Target, a nuclear transport factor 2 family protein from Balneolaceae: MHRLTYLFLFSILLIQPEFTKAQTQDVKDVQATIEQLFDGMRASDSSMVADAFTKDAIMKRVASNQTGEVIVNTGNLASFLNAIGSPKEEIWDERIGSYDINIDGNLATVWTPFEFYRGDTFSHCGVNSFQLVKKDGDWKIFFIVDTSRQTNCVES

Starting binder, a 64-residue minibinder: MIDVSKLSEEEFLRLFAAAYDENGNDIMFAAIYLAAQGYKFSPEFYKKADKYRDELEAYIKKRQ

The binder's first helix ended against target Asn65, Gln66, Ile71 and Asn73, and the following loop reached target Arg61, His124, Ser148 and Gln150. Its second helix lay across target Lys60, Gly75, Ser79, Phe80 and Trp92, while its third ran from target Ala83 to Glu89 and on to Arg118. All structures and binding effects described here were computed, not measured. Each round mutated the best binder so far, called the reference.

## Round 1

The starting binder received p.Glu22Val, p.Ile27Lys, p.Tyr33Lys and p.Ala36Val. Glu22 had contacted target Ile71 and Asn73, Tyr33 target Asn73, and Ala36 target Gly75, while Ile27 grazed target Arg118. Per the model, the combination probably impaired recognition severely. No reliable pose emerged, leaving the cause unresolved.

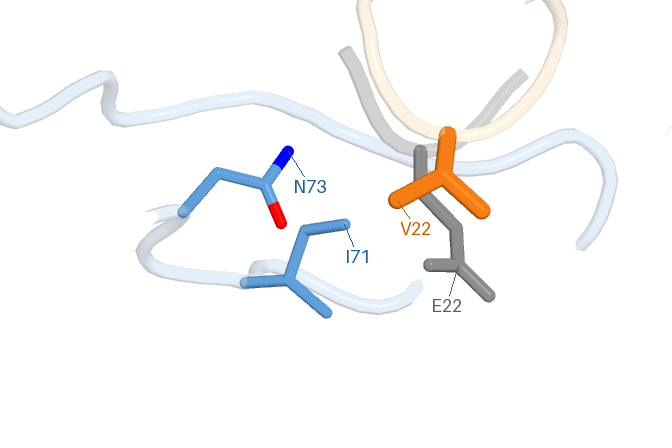
Binder p.Glu22Val near target Ile71 and Asn73, with the old side chain gray, the new one orange and target residues blue. Dashes in these pictures mark polar contacts in a single prediction; only those that persist from model to model count as bonds in the text.

## Round 2

The mutations were p.Glu22Tyr, p.Asn25Leu, p.Ala36Leu and p.Arg53Leu. Besides the Glu22 and Ala36 contacts, they involved Asn25's backbone hydrogen bond to target Gln150 and Arg53's proximity to target Arg118. Following these changes, predicted binding was greatly impaired, with no dependable pose. Any benefit of removing the like-charge pairing was obscured.

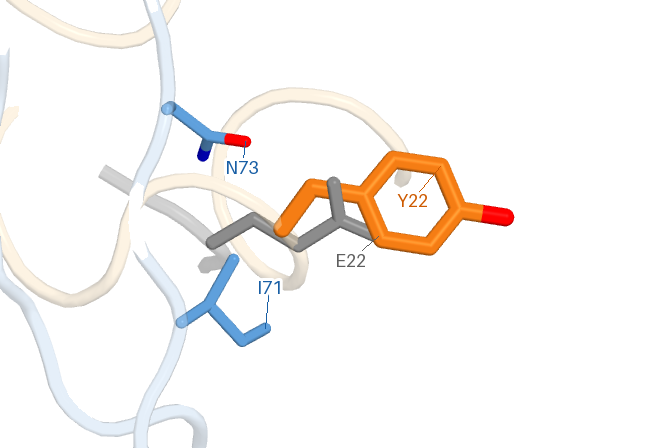
Binder p.Glu22Tyr, overlaid on the earlier pose, near target Ile71 and Asn73.

## Round 3

Here p.Glu22Tyr accompanied p.Ile27Tyr, p.Phe29Gln and p.Ala35His. Phe29 had rested on target Lys60, Arg61 and Gly75, and Ala35 had brushed target Ser79. With these mutations, the binder's modelled hold loosened drastically, and its placement was uncertain. Losing the Phe29 ring may have contributed.

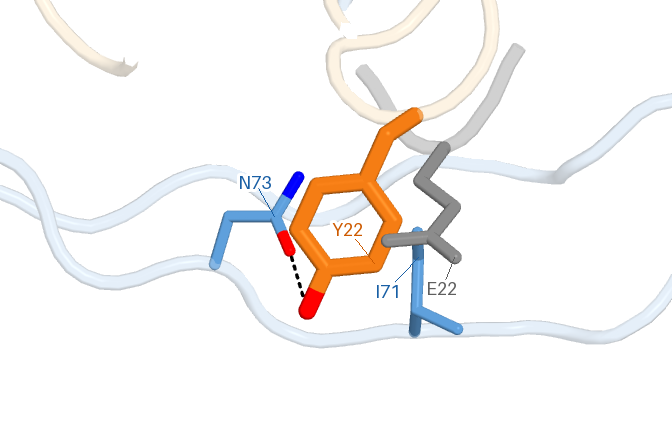
Binder p.Glu22Tyr beside target Ile71 and Asn73.

## Round 4

This round combined p.Phe29Met, p.Lys47Phe, p.Ala49Lys and p.Arg53Ser. Phe29 sat in the second helix; in the third, Lys47 had lain along target Pro87, Lys88 and Glu89, with Ala49 and Arg53 near target Arg118. Benchmarked against the reference, the variant ranked far lower for predicted binding and had no credible pose. Methionine may have been a poor substitute for a flat ring, and Lys49 may have repelled target Arg118.

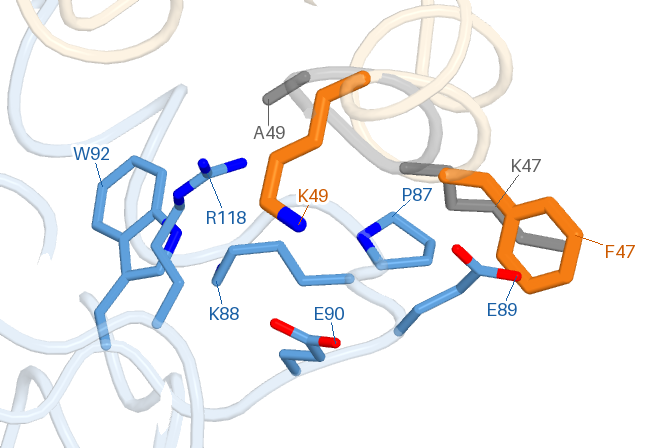
Binder p.Lys47Phe and p.Ala49Lys near target Pro87, Lys88, Glu89 and Arg118.

## Round 5

Mutations p.Asn23Phe and p.Gly24Gln altered the end of the first helix. Asn23 had hydrogen-bonded to target Asn73 and, through its backbone, Arg61; the Gly24 backbone had bonded to target Ser148 and Gln150. Once both were introduced, the computed interaction weakened sharply, without a trustworthy pose. Phenylalanine lacks asparagine's hydrogen-bonding amide, and the turn may have needed glycine's flexibility.

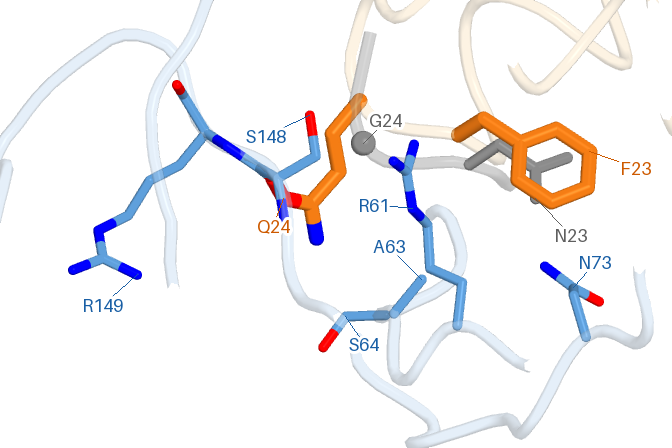
Binder p.Asn23Phe and p.Gly24Gln near target Arg61, Asn73 and Ser148.

## Round 6

Next came p.Glu22Asp, p.Phe29Ile and p.Arg63Lys. Glu22 had leaned on target Ile71 and Phe29 on target Lys60, Arg61 and Gly75; binder Arg63 had no stable partner. Per the model, the set probably damaged recognition badly, and no pose was convincing. The shorter side chains at 22 and 29 plausibly covered less target surface.

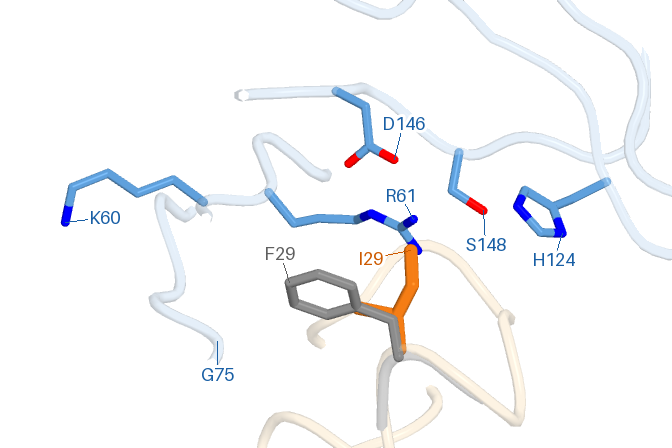
Binder p.Phe29Ile, overlaid on the earlier pose, near target Lys60, Arg61 and Gly75.

## Round 7

The pair p.Asp21Leu and p.Asn25Lys was tested. Asp21 had touched target Asn65 and Gln66, hydrogen-bonding to the latter's backbone, and the Asn25 backbone had bonded to target Gln150. Following the mutations, the complex showed improved predicted binding, and the variant became the reference.

Both hydrogen bonds disappeared as Leu21 settled against target Gln66 and Lys25 against Gln150. Binder Glu22 shifted from target Ile71 to Asn65, Phe29 gained target Thr74, and Ile32 gained target Met59. Better packing apparently outweighed the lost bonds, though neither mutation was isolated.

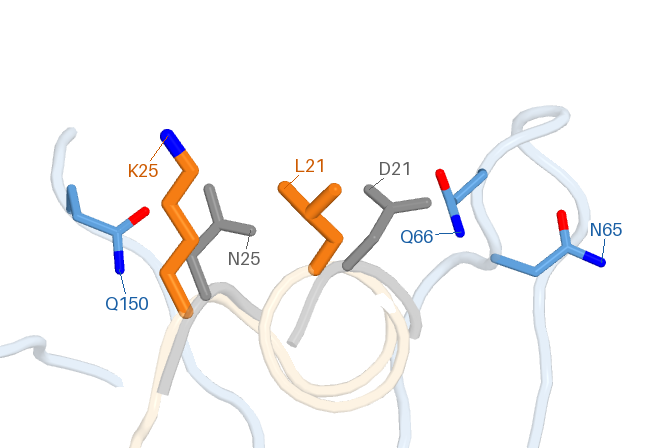
Binder p.Asp21Leu and p.Asn25Lys with target Asn65, Gln66 and Gln150.

## Round 8

The second helix received p.Phe29Trp, p.Ile32Ala and p.Ala35Gly. Phe29 had covered target Lys60, Arg61, Thr74 and Gly75, and Ile32 target Met59, Gly75, Ser79 and Phe80; Ala35 was peripheral. With these changes, the predicted hold loosened greatly. Trp29 additionally reached target Met59 and Asn73, but Ala32 packed only against target Phe80, and binder Asn23 lost its packing with target Asn73. Alanine probably left a hollow, while tryptophan may have crowded Asn23.

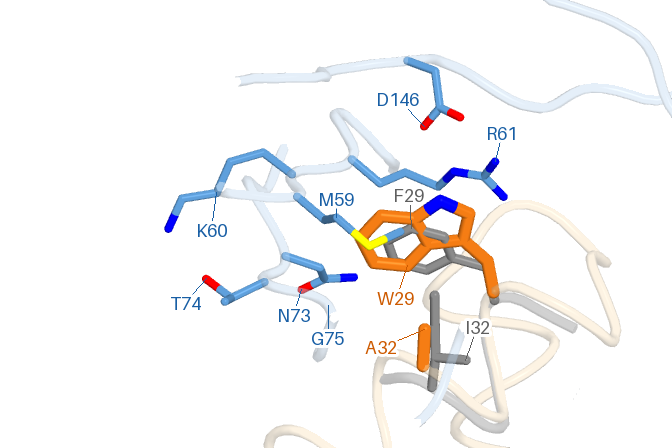
Binder p.Phe29Trp and p.Ile32Ala near target Met59, Arg61, Asn73 and Gly75.

## Round 9

This variant carried p.Leu21Met, p.Met28Leu and p.Phe29Tyr. Leu21 had touched target Gln66, Met28 target Phe80 and Trp92, and Phe29 the target strands around Arg61 and Gly75. Against the reference, it ranked lower for predicted binding. Met21 kept its contact, and Leu28 kept only target Trp92. Tyr29 hydrogen-bonded to the target backbone at Lys60 and Gly75, but binder Ile32 lost target Met59 and a backbone bond to Asn76. Accommodating the hydroxyl may have displaced the helix.

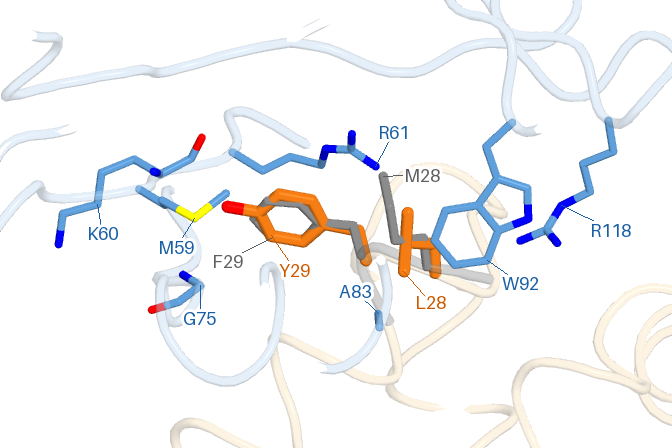
Binder p.Met28Leu and p.Phe29Tyr near target Lys60, Gly75 and Trp92.

## Round 10

Mutations p.Asn23Arg and p.Ala35Ser replaced the residue bridging target Arg61 and Asn73 and one skimming target Asn76 and Ser79. Once they were introduced, the modelled interaction weakened severely, leaving no reliable pose. Arg23 was the likelier cause, bringing bulk and positive charge beside target Arg61.

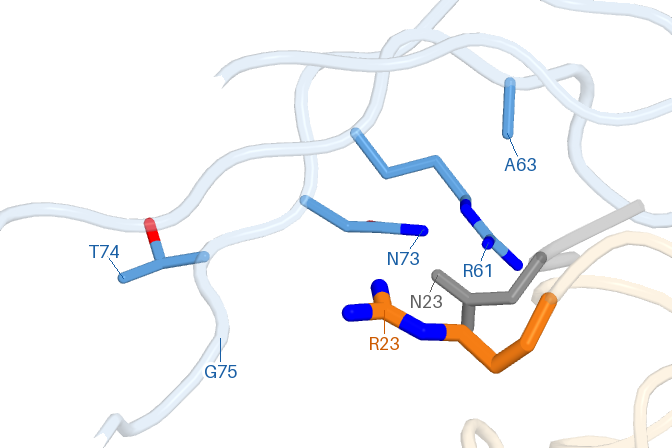
Binder p.Asn23Arg near target Arg61 and Asn73.

## Round 11

The mutations were p.Ile27Leu, p.Tyr33Arg and p.Lys47His. Ile27 had grazed target Arg118, Tyr33 had rested on target Asn73, and Lys47 had shared a backbone bond with target Pro87. Per the model, recognition was probably much impaired. Leu27 made no lasting contact, Arg33 bonded to target Asn73 and Thr74, and His47 moved to target Glu89. Binder Phe29 lost target Thr74, and Ile32 lost target Met59 and its Asn76 bond, suggesting that the new polar contacts came at the expense of helix seating.

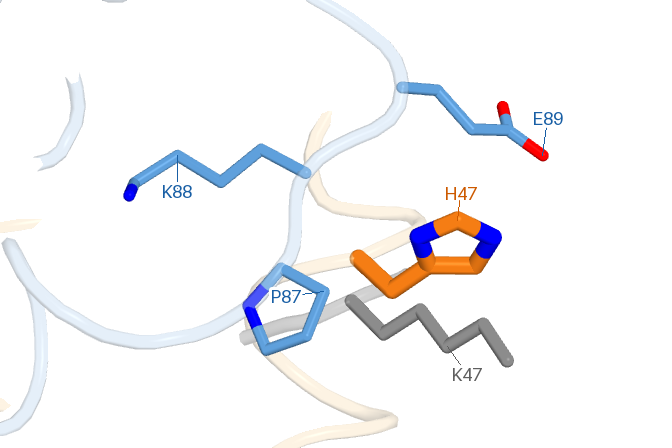
Binder p.Lys47His beside target Pro87, Lys88 and Glu89.

## Round 12

Here p.Glu22Asp shortened a residue touching target Asn65, and p.Asn23Gln lengthened the one bonded to target Arg61 and Asn73. Following these mutations, predicted binding fell steeply, and no pose was dependable. Both preserved side-chain chemistry, so exact reach probably mattered at one or both positions.

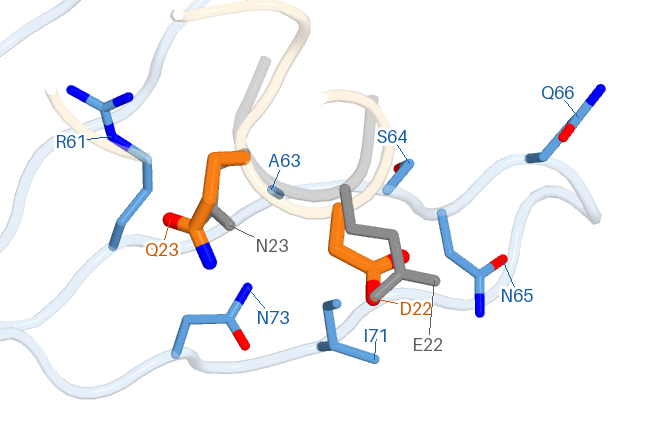
Binder p.Glu22Asp and p.Asn23Gln near target Arg61, Asn65 and Asn73.

## Round 13

This round paired p.Leu21Tyr with p.Pro43Thr. Leu21 had lain against target Gln66, and Pro43 had just reached target Ser86. With the pair, the computed hold loosened. Tyr21 kept target Gln66 and Thr43 pressed on target Ser86, but binder Ile32 lost target Met59, and backbone bonds to target Asn76 and Pro87 disappeared. These distant losses suggested a small shift of the whole binder.

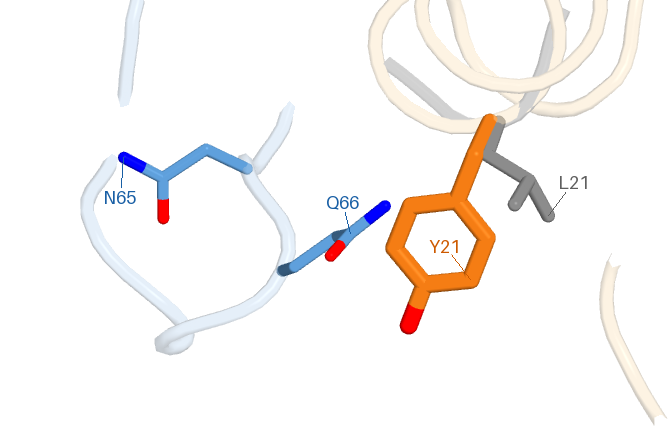
Binder p.Leu21Tyr beside target Asn65 and Gln66.

## Round 14

The set comprised p.Leu21Ile, p.Lys25Arg, p.Met28Leu and p.Ala35Gly. Leu21 had contacted target Gln66, Lys25 target Gln150, and Met28 target Phe80 and Trp92; Ala35 had skimmed target Asn76 and Ser79. Benchmarked against the reference, the variant ranked higher for predicted binding and replaced it. Each new residue kept the same partners, so contacts did not explain the gain. Leu28 and Gly35 had each appeared in a poorer variant, showing how accompanying mutations could mask a tolerated one.

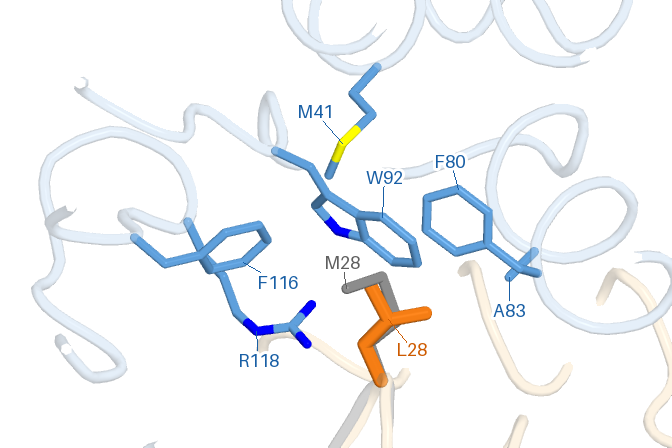
Binder p.Met28Leu near target Phe80, Trp92 and Phe116.

## Round 15

Mutations p.Arg25Asn and p.Asp50Gly replaced a residue lying on target Gln150 and one that touched target Glu90 and formed a salt bridge with Arg118. Once they were introduced, the predicted interaction persisted essentially unaltered, and the reference was retained. Asn25 and Gly50 only grazed target Gln150 and Glu90, respectively. The lost contacts probably contributed little, as is common for charged groups that water can also satisfy.

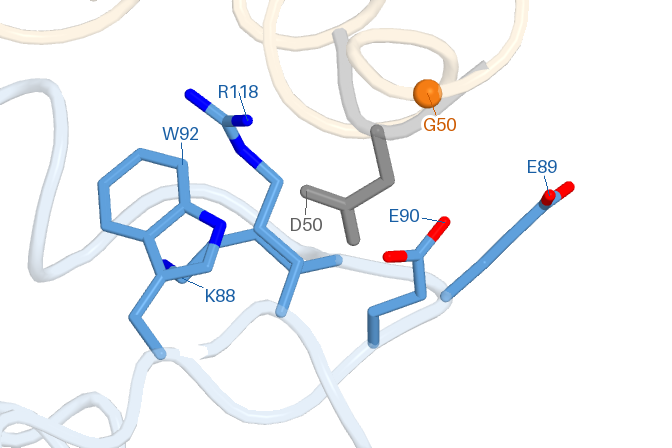
Binder p.Asp50Gly near target Glu90 and Arg118.

## Round 16

Next were p.Glu22Met, p.Ile32Phe and p.Ala36Thr. Glu22 had touched target Asn65, Ile32 target Met59, Gly75, Ser79 and Phe80, and Ala36 target Gly75 and Asn76. Per the model, the combination probably enhanced recognition, and it became the reference.

Met22 spanned target Asn65 and Ile71, Phe32 exchanged target Met59 for Ala83, and Thr36 added target Thr74. Binder Lys48 gained a salt bridge with target Glu89 and Asp50 reached target Thr121, while Leu28 left target Phe80. A long, flexible nonpolar chain plausibly suited Ile71, and an aromatic ring the patch around Phe80, but individual contributions remained unknown.

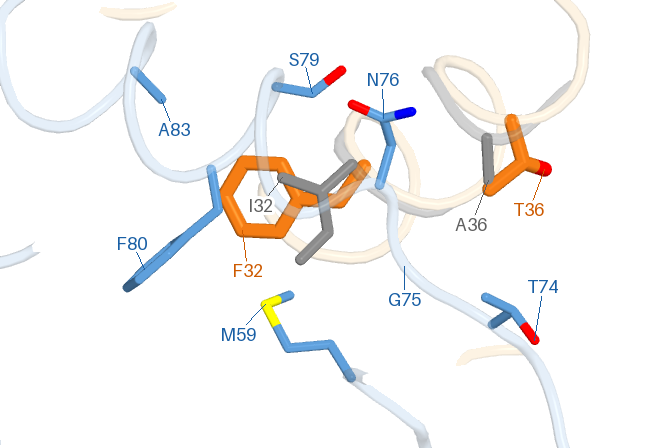
Binder p.Ile32Phe and p.Ala36Thr with target Thr74, Gly75, Phe80 and Ala83.

## Round 17

The variant carried p.Ala18Val, p.Asp50Glu and p.Arg53Gln. Ala18 had no lasting target contact, Asp50 had engaged target Arg118 and Thr121, and Arg53, though near target Arg118, had bonded to the backbone of target Phe122. Following these mutations, modelled binding was impaired. Glu50 touched target Arg118 without a salt bridge, and neither Val18 nor Gln53 held a contact. Binder Gly24, Asp26 and Leu28 lost target Ser148, His124 and Phe116, respectively. Arg53's bond may have helped position this side of the binder.

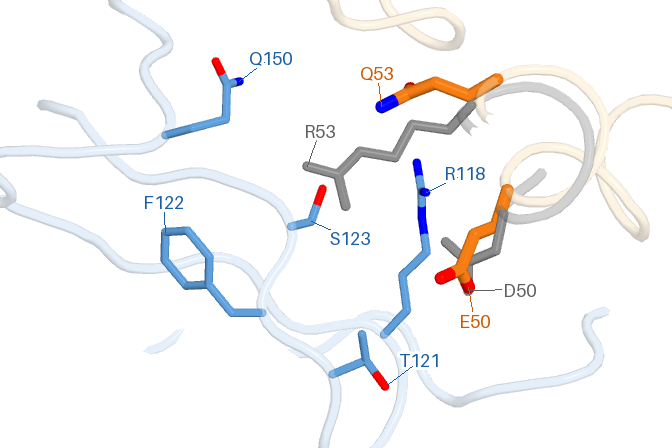
Binder p.Asp50Glu and p.Arg53Gln near target Arg118, Thr121 and Phe122.

## Round 18

This round combined p.Leu28Met, p.Phe32Val and p.Asp50Gly. Leu28 had contacted target Trp92 and Phe116, Phe32 target Gly75, Ser79, Phe80 and Ala83, and Asp50 target Arg118 and Thr121. With these changes, the predicted hold loosened. Met28 added target Met41 and Phe80, but Val32 lost target Ser79 and Ala83, and Gly50 gave up the salt bridge. Since Gly50 had been tolerated in round 15, the smaller residue at 32 was a likelier cause.

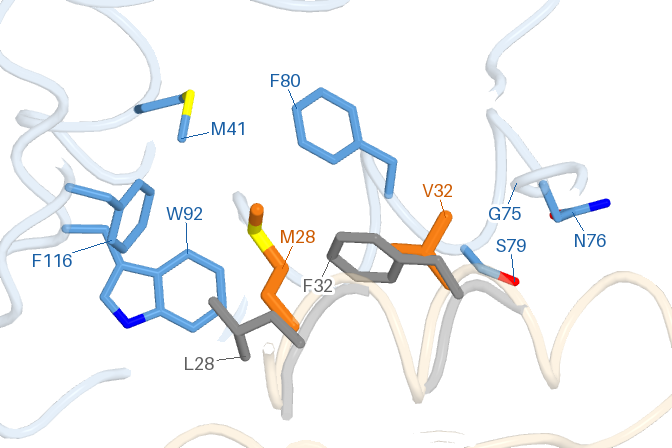
Binder p.Leu28Met and p.Phe32Val near target Met41, Ser79, Phe80 and Trp92.

## Round 19

Mutations p.Asn23Lys and p.Tyr33Leu changed two residues that had contacted target Asn73. Against the reference, the variant ranked far lower for predicted binding and lacked a credible pose. Lysine probably could not reproduce asparagine's compact hydrogen bonding, and leucine removed the neighboring ring.

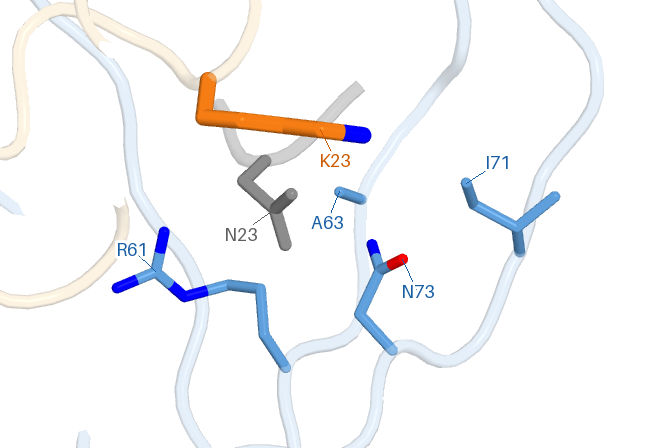
Binder p.Asn23Lys near target Arg61 and Asn73.

## The resulting binder

The best design came from round 16: MIDVSKLSEEEFLRLFAAAYIMNGRDILFAAFYLGTQGYKFSPEFYKKADKYRDELEAYIKKRQ

Relative to the start, it carried p.Asp21Ile, p.Glu22Met, p.Asn25Arg, p.Met28Leu, p.Ile32Phe, p.Ala35Gly and p.Ala36Thr. It ranked far higher for predicted binding, and its interface was modelled with confidence.

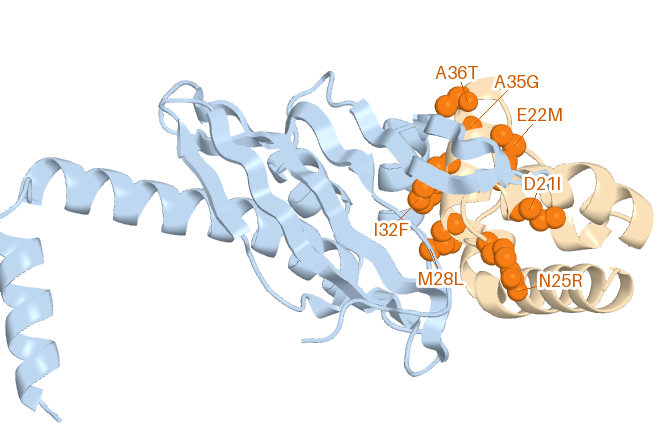
The final complex, with the target pale blue, the binder pale orange and side chains differing from the start as orange spheres.

The predictions favored keeping a polar anchor in the binder: Asn23 against target Arg61 and Asn73, the Gly24 backbone against target Ser148 and Gln150, and Asp26, which was never mutated, against target Arg61 and His124. They also favored Phe29 over target Arg61 and Gly75, and Tyr33 on target Asn73. Every variant replacing Asn23, Phe29 or Tyr33 fared worse, although always with other mutations present.

Around this core, the predictions favored nonpolar packing: isoleucine or leucine at binder position 21 against target Gln66, methionine at 22 against target Ile71, leucine at 28 against target Trp92, and phenylalanine at 32 against target Phe80. Threonine suited position 36, whereas positions 25 and 50 appeared more permissive. The modelled results argued against enlarging Asn23, shrinking residue 32, and accepting new hydrogen bonds at the cost of the second helix's fit.